The starting design is a 64-residue minibinder that lays two helices, the loop between them and a short tail against its target, a high-potential cytochrome c from Stappiaceae.

Target sequence: MKYGFKLVCALGFVAVAGMSTSVADGHFDNAIKARKAVMTLYAWNLGQLGAMAKGEIEYNAEAAEIAAENIRILATMNNGAVWPQGSDSTALPGKTRAKVEAWTTYPESAEISKTLATAAIAMSEAAGTGLEGVRANIGAIGGACKECHTKFRESE

Starting binder: MTLDEAYDMFDDVMKRRKRRLKKRKKKGEKVDEKNFVGGMSPEDLLLLFDLIEKIAKMMMQDYW

A model of the two together, with the target as the first chain:
């Protein structure tokens, strides 16, 4: 399932996708918490690179390399299990801001995830080589974040 | 500033970059679209970097 994948209701319990409606089960609550943690880790590492890029903190090759590698790992690990079908804001109001379109326009959401992974790999290869490597690659990462968030996250 | 406002400004920067790259292609110049420094004015580069850092800081406070 190259599927961008919402998974989870993945094979061990596809037939229990209906169980996704059980708030007492805690299953979707924990998946939602997990994907929020993934976003927090992205935010931390991207913030370090952004601060270097704008000159707010001094460029450090090792710190940049570590932050970029962390983003690459986050972008290339299999995150499908933290996006189970039925965990959208229409099904679970107040629990998440992820719009159902993240699932219903699956090819598009998967393409954005692929764009992010490609950008993160490029950054991981360049960030340790100098400030110019960070500056050249951070826009592509920011663009992928923005594209997903503007299309699939409920606005304020 | 809200996260949505930051993303709108990011989009404006990228639209300006796209127009500059299109003009360079029309002049026959080779364009590397993967290098985000290319096609950016110095002012737009500084804005881009500031926006990315602000977005990251707001994401630390804003949960999906």
């Amino acid at each position: 399932m190259k599927y961008g994948f919402k998974l989870v209701c993945a094979l061990g319990f596809v037939a229990v996708a209906g169980m996704s409606t059980s708030v007492a089960d805690g299953h979707f609550d924990n998946a939602i918490k997990a994907r929020k943690a993934v976003m927090t880790l992205y935010a931390w590492n991207l913030g370090q690179l952004g601060a270097m890029a704008k000159g707010e903190i001094e460029y450090n090759a090792e710190a940049a390399e570590i932050a970029a590698e962390n983003i690459r790992i986050l972008a290339t690990m299999n995150n499908g299990a933290v996006w189970p079908q039925g965990s959208d804001s229409t099904a679970l109001p107040g629990k998440t801001r992820a719009k159902v379109e993240a699932w219903t326009t699956y090819p598009e959401s998967a393409e954005i995830s692929k764009t992010l992974a490609t950008a993160a790999i490029a950054m991981s290869e360049a960030a340790g080589t100098g400030l110019e490597g960070v500056r050249a690659n951070i826009g592509a990462i920011g663009g992928a974040c923005k594209e997903c968030h503007t299309k699939f996250r409920e606005s304020e | 500033m809200t996260l949505d406002e930051a993303y709108d400004m990011f989009d404006d920067v990228m639209k300006r970059r796209k127009r500059r790259l299109k003009k360079r292609k029309k002049k026959g110049e080779k364009v590397d679209e993967k290098n985000f420094v290319g096609g950016m004015s110095p002012e737009d580069l500084l804005l881009l970097f500031d926006l990315i850092e602000k977005i990251a800081k707001m994401m630390m406070q804003d949960y999906w």

On the binder's first helix, Tyr7, Phe10 and Asp11 gather around target Lys146. The binder's loop passes target Ala136, and its second helix runs from Phe49, beside target Lys54 and Ile138, to Met60, beside target Trp44. In the tail, binder Trp64 nestles among target Met39, His149 and Phe152. All structures and binding changes here are computed, and none has been confirmed by measurement. Each trial mutates the binder and is compared with the template, the best design so far.

Trial 1. Carrying p.Leu48Ser, p.Phe49His and p.Ile52Trp, the binder is predicted to interact far more weakly than the template. Leu48 grazes target Gly139 in the template, while Phe49 and Ile52 share target Ile138. The variant cannot be placed reliably. Added polarity and bulk may both disturb this nonpolar patch, but their effects cannot be separated.

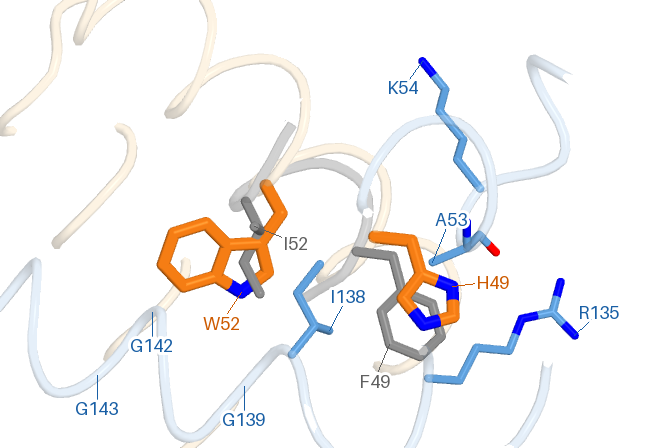
Binder p.Phe49His and p.Ile52Trp near target Lys54, Arg135 and Ile138, with old side chains gray, new ones orange and target residues blue. Here and below, any dashes link polar atoms that lie close in one sampled model; the description keeps to bonds found in a majority of the models.

Trial 2. Given p.Tyr7Arg, p.Phe49Trp and p.Tyr63Leu, the variant is expected to fall far short of the template in binding. No dependable pose emerges. The mutations remove Tyr7, which hydrogen-bonds to target His149, enlarge the ring beside target Ile138, and replace the ring resting on target Lys36. Arginine near target Lys146 could also be repelled.

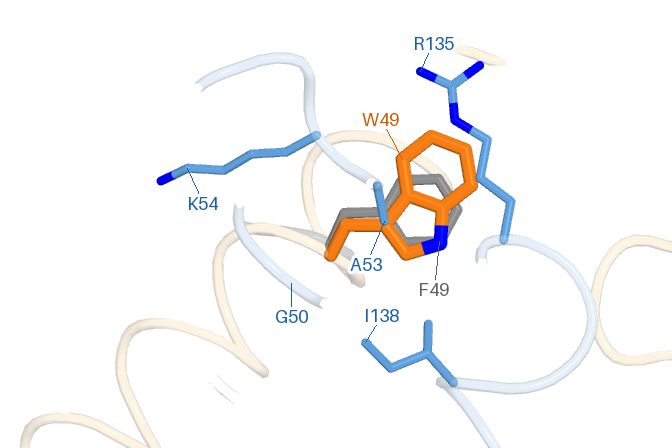
Binder p.Phe49Trp with target Ala53, Lys54, Arg135 and Ile138.

Trial 3. The variant with p.Asp4Glu, p.Phe36Tyr and p.Met60Arg is predicted to perform about on par with the template. Glu4 stays against target Ser155 but loses the hydrogen bond to the Glu156 backbone. Tyr36 preserves the backbone bond to target Ala136 and the packing on Gly139 and Ala140. Arg60 only skims target Thr40 and Ala43, leaving Trp44, and binder Val37 slips off Ala136. These losses seem affordable together.

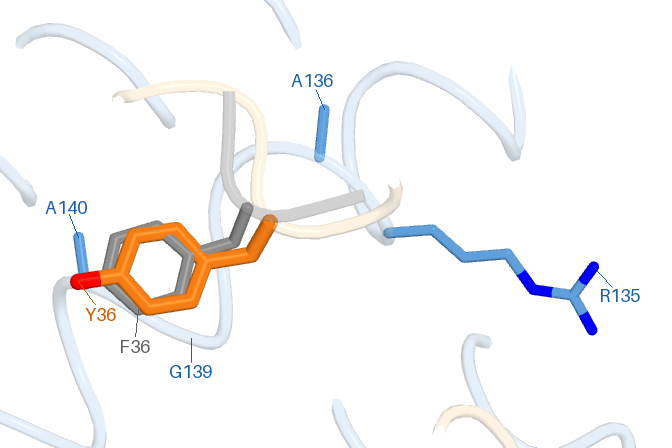
Binder p.Phe36Tyr with target Arg135, Ala136, Gly139 and Ala140.

Trial 4. In the model, p.Asp11Phe renders the binder less sticky toward the target. Asp11 forms a salt bridge with target Lys146, which phenylalanine cannot do. The variant's placement is uncertain, but this lone mutation suggests that the charge pair matters.

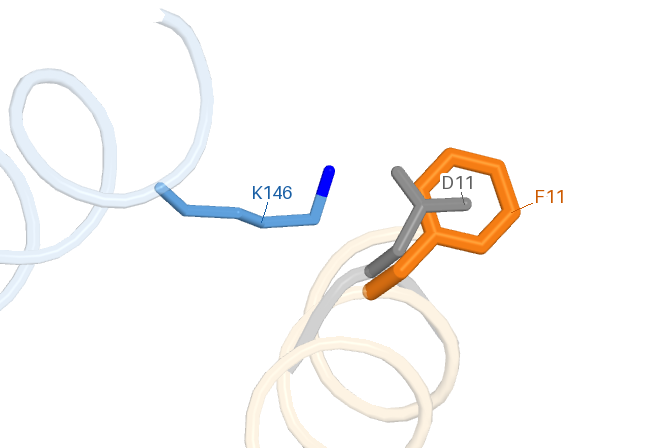
Binder p.Asp11Phe beside target Lys146.

Trial 5. With p.Asp4Val and p.Phe49Asn, predicted affinity is greatly diminished versus the template. No trustworthy pose is found. Valine cannot offer Asp4's side-chain hydrogen bond to target Glu156, and small, polar asparagine is probably a poor substitute for a ring lying against target Ala53, Lys54, Arg135 and Ile138. Either could be responsible.

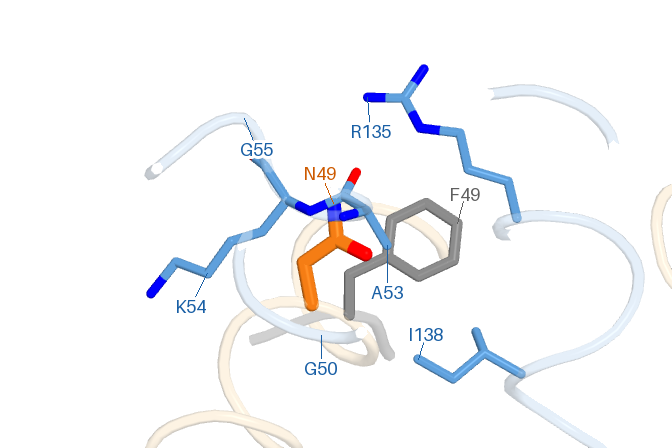
Binder p.Phe49Asn, laid onto the template's pose, with target Ala53, Lys54, Arg135 and Ile138.

Trial 6. Owing to p.Lys34Asn, p.Phe36Leu and p.Met59Lys, the modelled complex weakens sharply. In the template, Lys34 only brushes target Ala136, Phe36 covers Gly139 and Ala140, and Met59 lies against Ala43 and His149. Lysine at 59 may put a charge where a nonpolar chain fits, though the variant has no credible pose to confirm this.

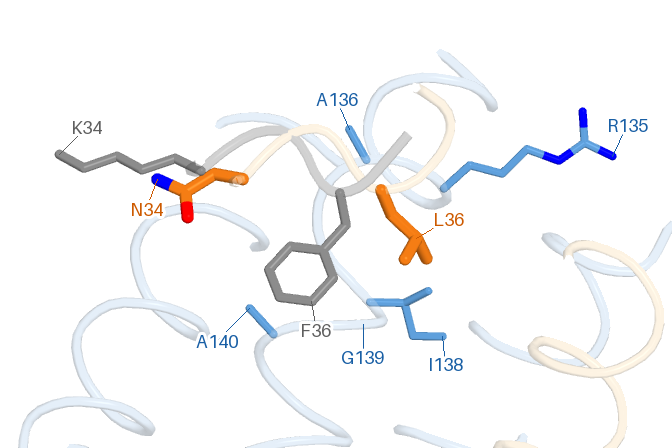
Binder p.Phe36Leu and p.Lys34Asn near target Ala136, Gly139 and Ala140.

Trial 7. Carrying p.Phe49Tyr, the binder forms a predicted interaction that roughly matches the template's. Tyrosine keeps the same partners, target Ala53, Lys54, Arg135 and Ile138, so the site appears to accept a hydroxyl on a six-membered ring. Elsewhere, binder Asp4 gains a salt bridge to target Arg153 and binder Asp62 meets target Lys36, without evident benefit. The template stays.

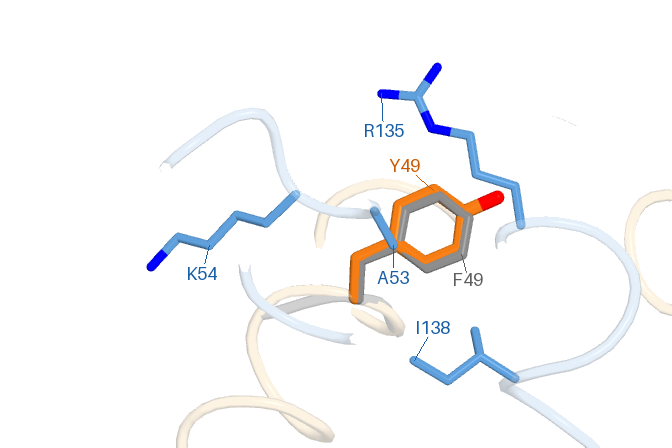
Binder p.Phe49Tyr among target Ala53, Lys54, Arg135 and Ile138.

Trial 8. Given p.Asp4Gly and p.Met60His, the variant is expected to bind less well than the template. Its position on the target is unresolved. Glycine removes the side chain that meets target Ser155 and Glu156 and may loosen the helix. Histidine may follow target Thr40, Ala43 and Trp44 less readily than flexible methionine.

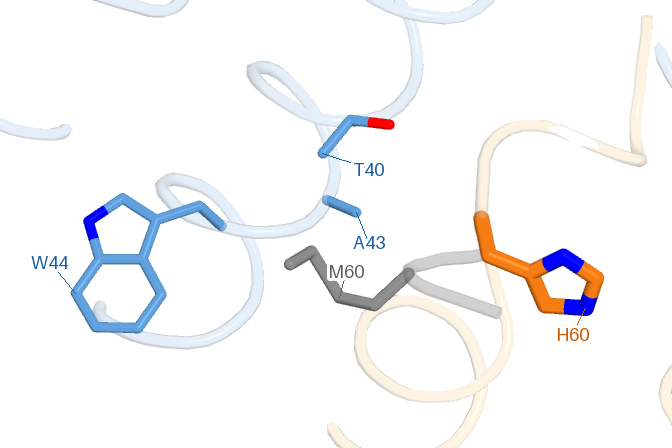
Binder p.Met60His with target Thr40, Ala43 and Trp44.

Trial 9. Against the target, the p.Ile52Phe variant is predicted to perform worse than the template. The ring retains isoleucine's contacts with target Leu46 and Ile138 and adds Gly50, Ile141 and Gly142, while binder Val37 loses target Ala136. A rigid ring may crowd the site, so touching more residues need not mean fitting better.

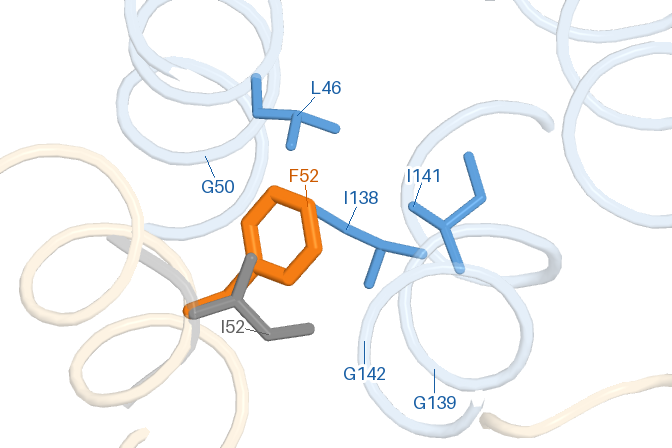
Binder p.Ile52Phe among target Leu46, Gly50, Ile138, Ile141 and Gly142.

Trial 10. By prediction, p.Lys34Asn makes the binder stickier toward the target. Both residues merely brush target Ala136, so their contacts do not explain the gain. Asparagine might suit the loop's shape, or spare it a positive charge near target Arg135. This variant becomes the template, and it suggests that the loss in trial 6 involves the other mutations.

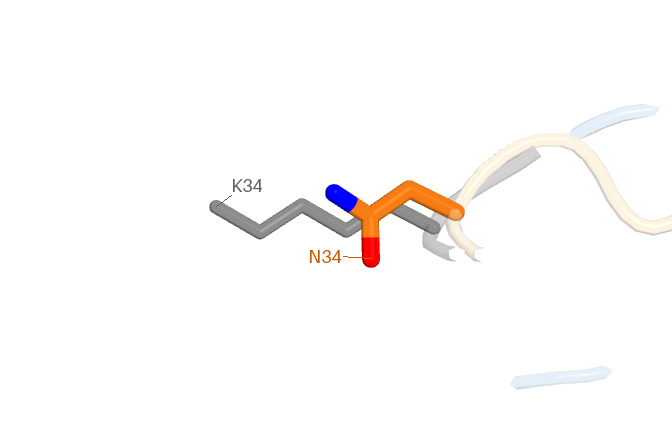
Binder p.Lys34Asn, with no target residue close enough to be drawn.

Trial 11. With p.Phe36Leu and p.Met60Ile, computed affinity drops below the template's. Leu36 touches target Ala136 and Gly139 but gives up Ala140 and the backbone hydrogen bond. Ile60 keeps target Ala43 while losing Thr40 and Trp44. Binder Phe10 gains contact with target Lys146, apparently too little to offset the thinner coverage at both sites.

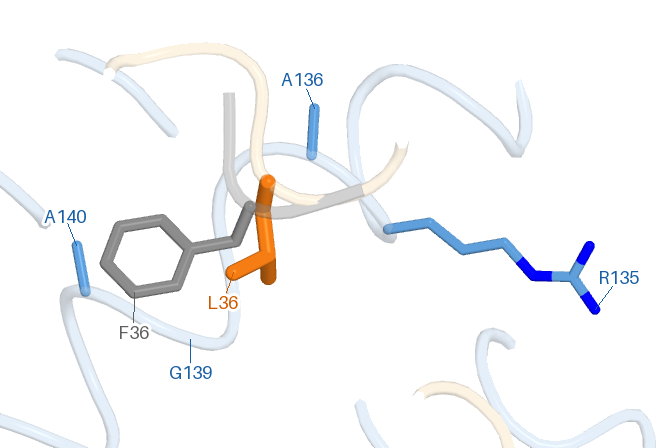
Binder p.Phe36Leu with target Ala136, Gly139 and Ala140.

Trial 12. Owing to p.Phe36Ser, p.Tyr63His and p.Trp64Phe, the complex is predicted to strengthen. Ser36 keeps the backbone bond to target Ala136 and trades ring packing for hydrogen bonds to the backbone of Arg135, Ala136 and Gly139. Binder Asn35 also settles against Ala136.

The tail, meanwhile, loosens. Tyr63 hydrogen-bonds to target His149 and Arg153 in the template, but His63 has no steady partner, and Phe64 leaves the tryptophan's pocket to graze target Lys36 and Arg97. The loop's new bonds are a plausible source of the gain, though serine is not tested alone. All three mutations enter the template.

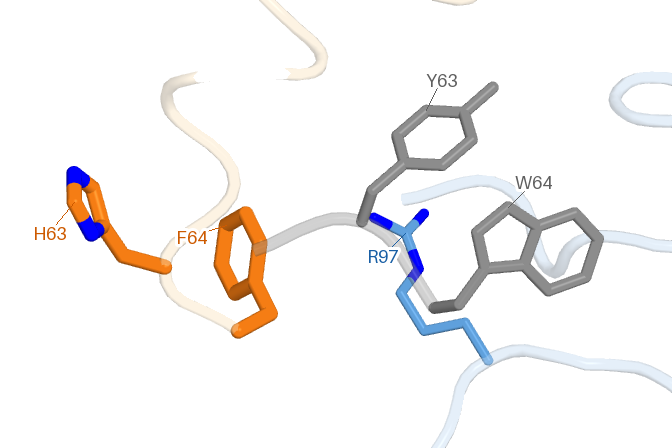
Binder p.Trp64Phe and p.Tyr63His with target Arg97, the old binder laid onto the new pose.

Trial 13. Carrying p.Tyr7Phe, p.Asn34Ala and p.Asp62Tyr, the binder has a weaker modelled interaction than the template. Phe7 still lies against target Lys146, His149 and Thr150, and adds Cys145, but cannot hydrogen-bond to His149. Tyr62 forfeits the salt bridge to target Arg153, and Ala34 remains marginal. Binder Phe64 gains target Cys148 as binder Asp4 leaves target Ser155. The lost polar bonds could explain the decline.

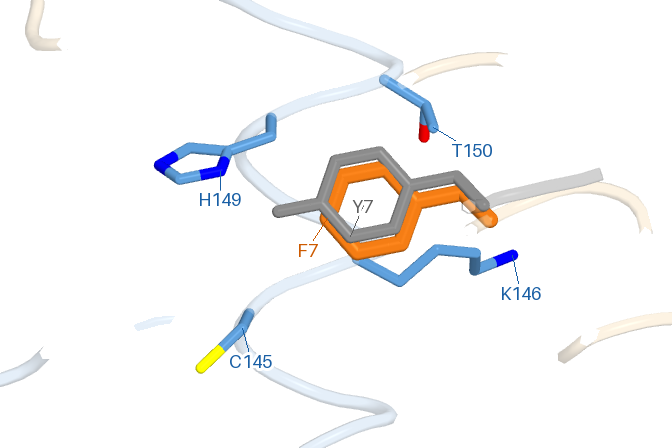
Binder p.Tyr7Phe with target Cys145, Lys146, His149 and Thr150.

Trial 14. Given p.Asp11Glu and p.Ile52Met, the variant is expected to surpass the template in binding. Glu11 preserves the salt bridge to target Lys146. Met52 keeps target Leu46 and Ile138 and extends to Gly142, perhaps because a flexible chain can fill space that a ring crowds. Binder Ser36 loses its bond to target Arg135. The credit cannot be divided, and both mutations are carried forward.

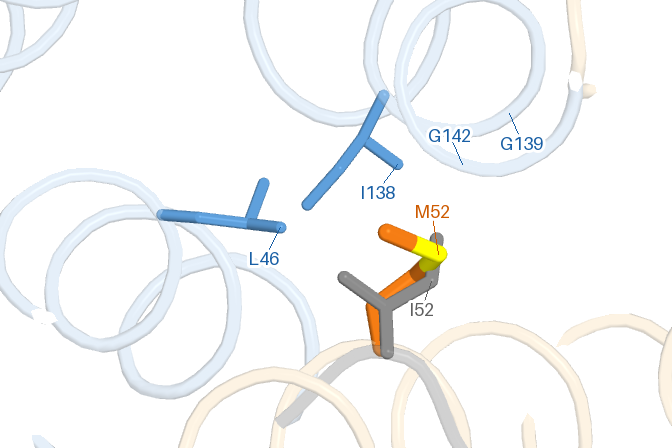
Binder p.Ile52Met among target Leu46, Ile138, Gly139 and Gly142.

Trial 15. The variant with p.Tyr7Glu, p.Ser36Gln and p.Ala56Arg is predicted to perform far worse than the template. It finds no convincing pose. Glutamate removes the ring beside target His149, glutamine may be too long to reproduce serine's bonds to the target backbone, and arginine brings bulk and charge to where alanine sits against target Leu46.

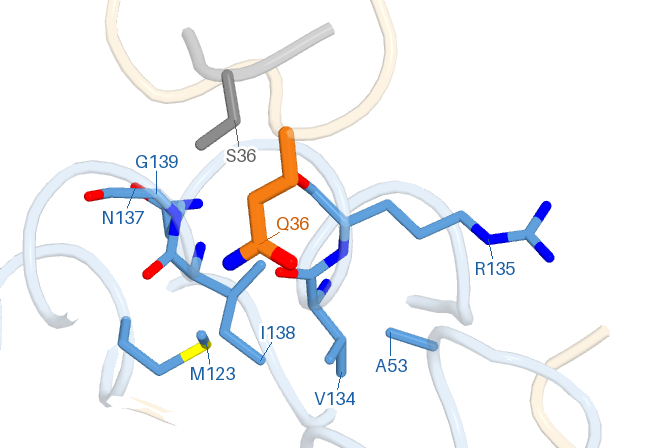
Binder p.Ser36Gln, laid onto the template's pose, near target Arg135, Ile138 and Gly139.

Trial 16. In the calculation, p.Lys27Arg, p.Leu45Ala and p.Glu53Asp render the binder stickier toward the target. Positions 27 and 45 have no lasting target contact before or after. Asp53 keeps the salt bridge to target Lys54, remains near the like-charged Glu56, and shifts its packing from Ala51 to Gly50 and Lys54. Binder Leu48 gains target Gly139, while binder Val37 and Asp50 lose packing against target Arg135 and Lys54, respectively. These exchanges do not clearly explain the gain. All three mutations are kept.

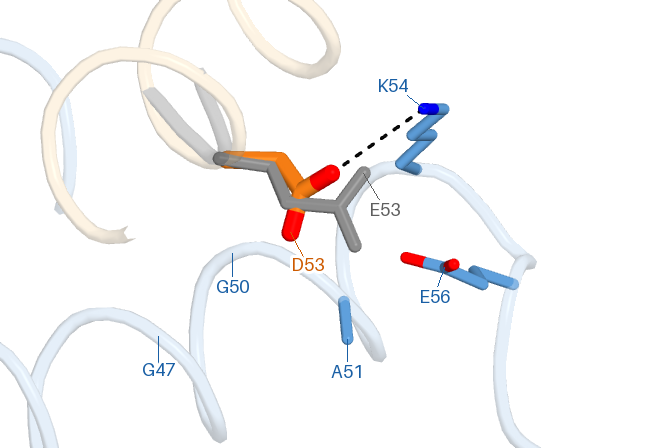
Binder p.Glu53Asp with target Gly50, Ala51, Lys54 and Glu56.

The best design is that of trial 16, which also inherits the mutations of trials 10, 12 and 14. It is predicted to bind far better than the start, with a confidently modelled interface.

Final binder: MTLDEAYDMFEDVMKRRKRRLKKRKKRGEKVDENNSVGGMSPEDALLLFDLMDKIAKMMMQDHF

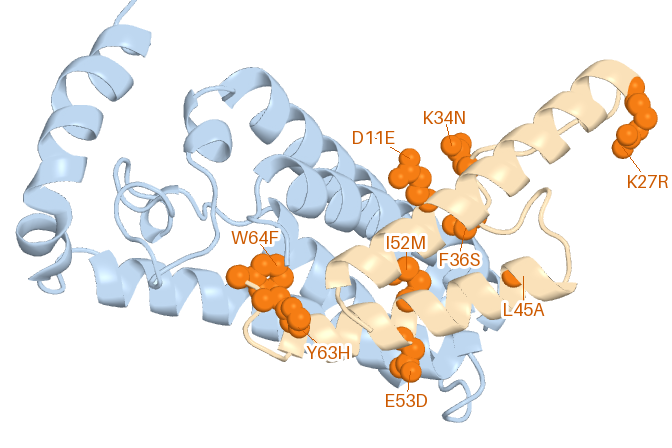
The final complex, with the target pale blue, the binder pale orange and side chains that differ from the start as orange spheres.

For this target, the predictions favor a nonpolar core flanked by acids. Binder position 49 suits phenylalanine or tyrosine against target Ala53, Lys54, Arg135 and Ile138. Position 52 suits an aliphatic chain, methionine or isoleucine, against target Leu46 and Ile138. The best design keeps a small Ala56 and methionines at 59 and 60 by target Ala43. Acids at binder positions 11, 50 and 53 pair with target Lys146 and Lys54, while binder Tyr7 offers both a ring and a hydrogen bond to target His149.

In the binder's loop, the predictions favor asparagine over lysine at 34, and the best design uses serine at 36 to bond with the target backbone at Ala136 and Gly139. The tail appears adaptable: tryptophan is dispensable, and in the final model binder Phe64 rests against target Met39, His149 and Arg153.

The clearest things to avoid are phenylalanine at binder positions 11 and 52, each predicted to weaken binding alone. Caution also applies to histidine, asparagine or tryptophan at 49, replacing Tyr7, and positive charges at 56 or 59, although these accompany predicted losses only in combination with other mutations.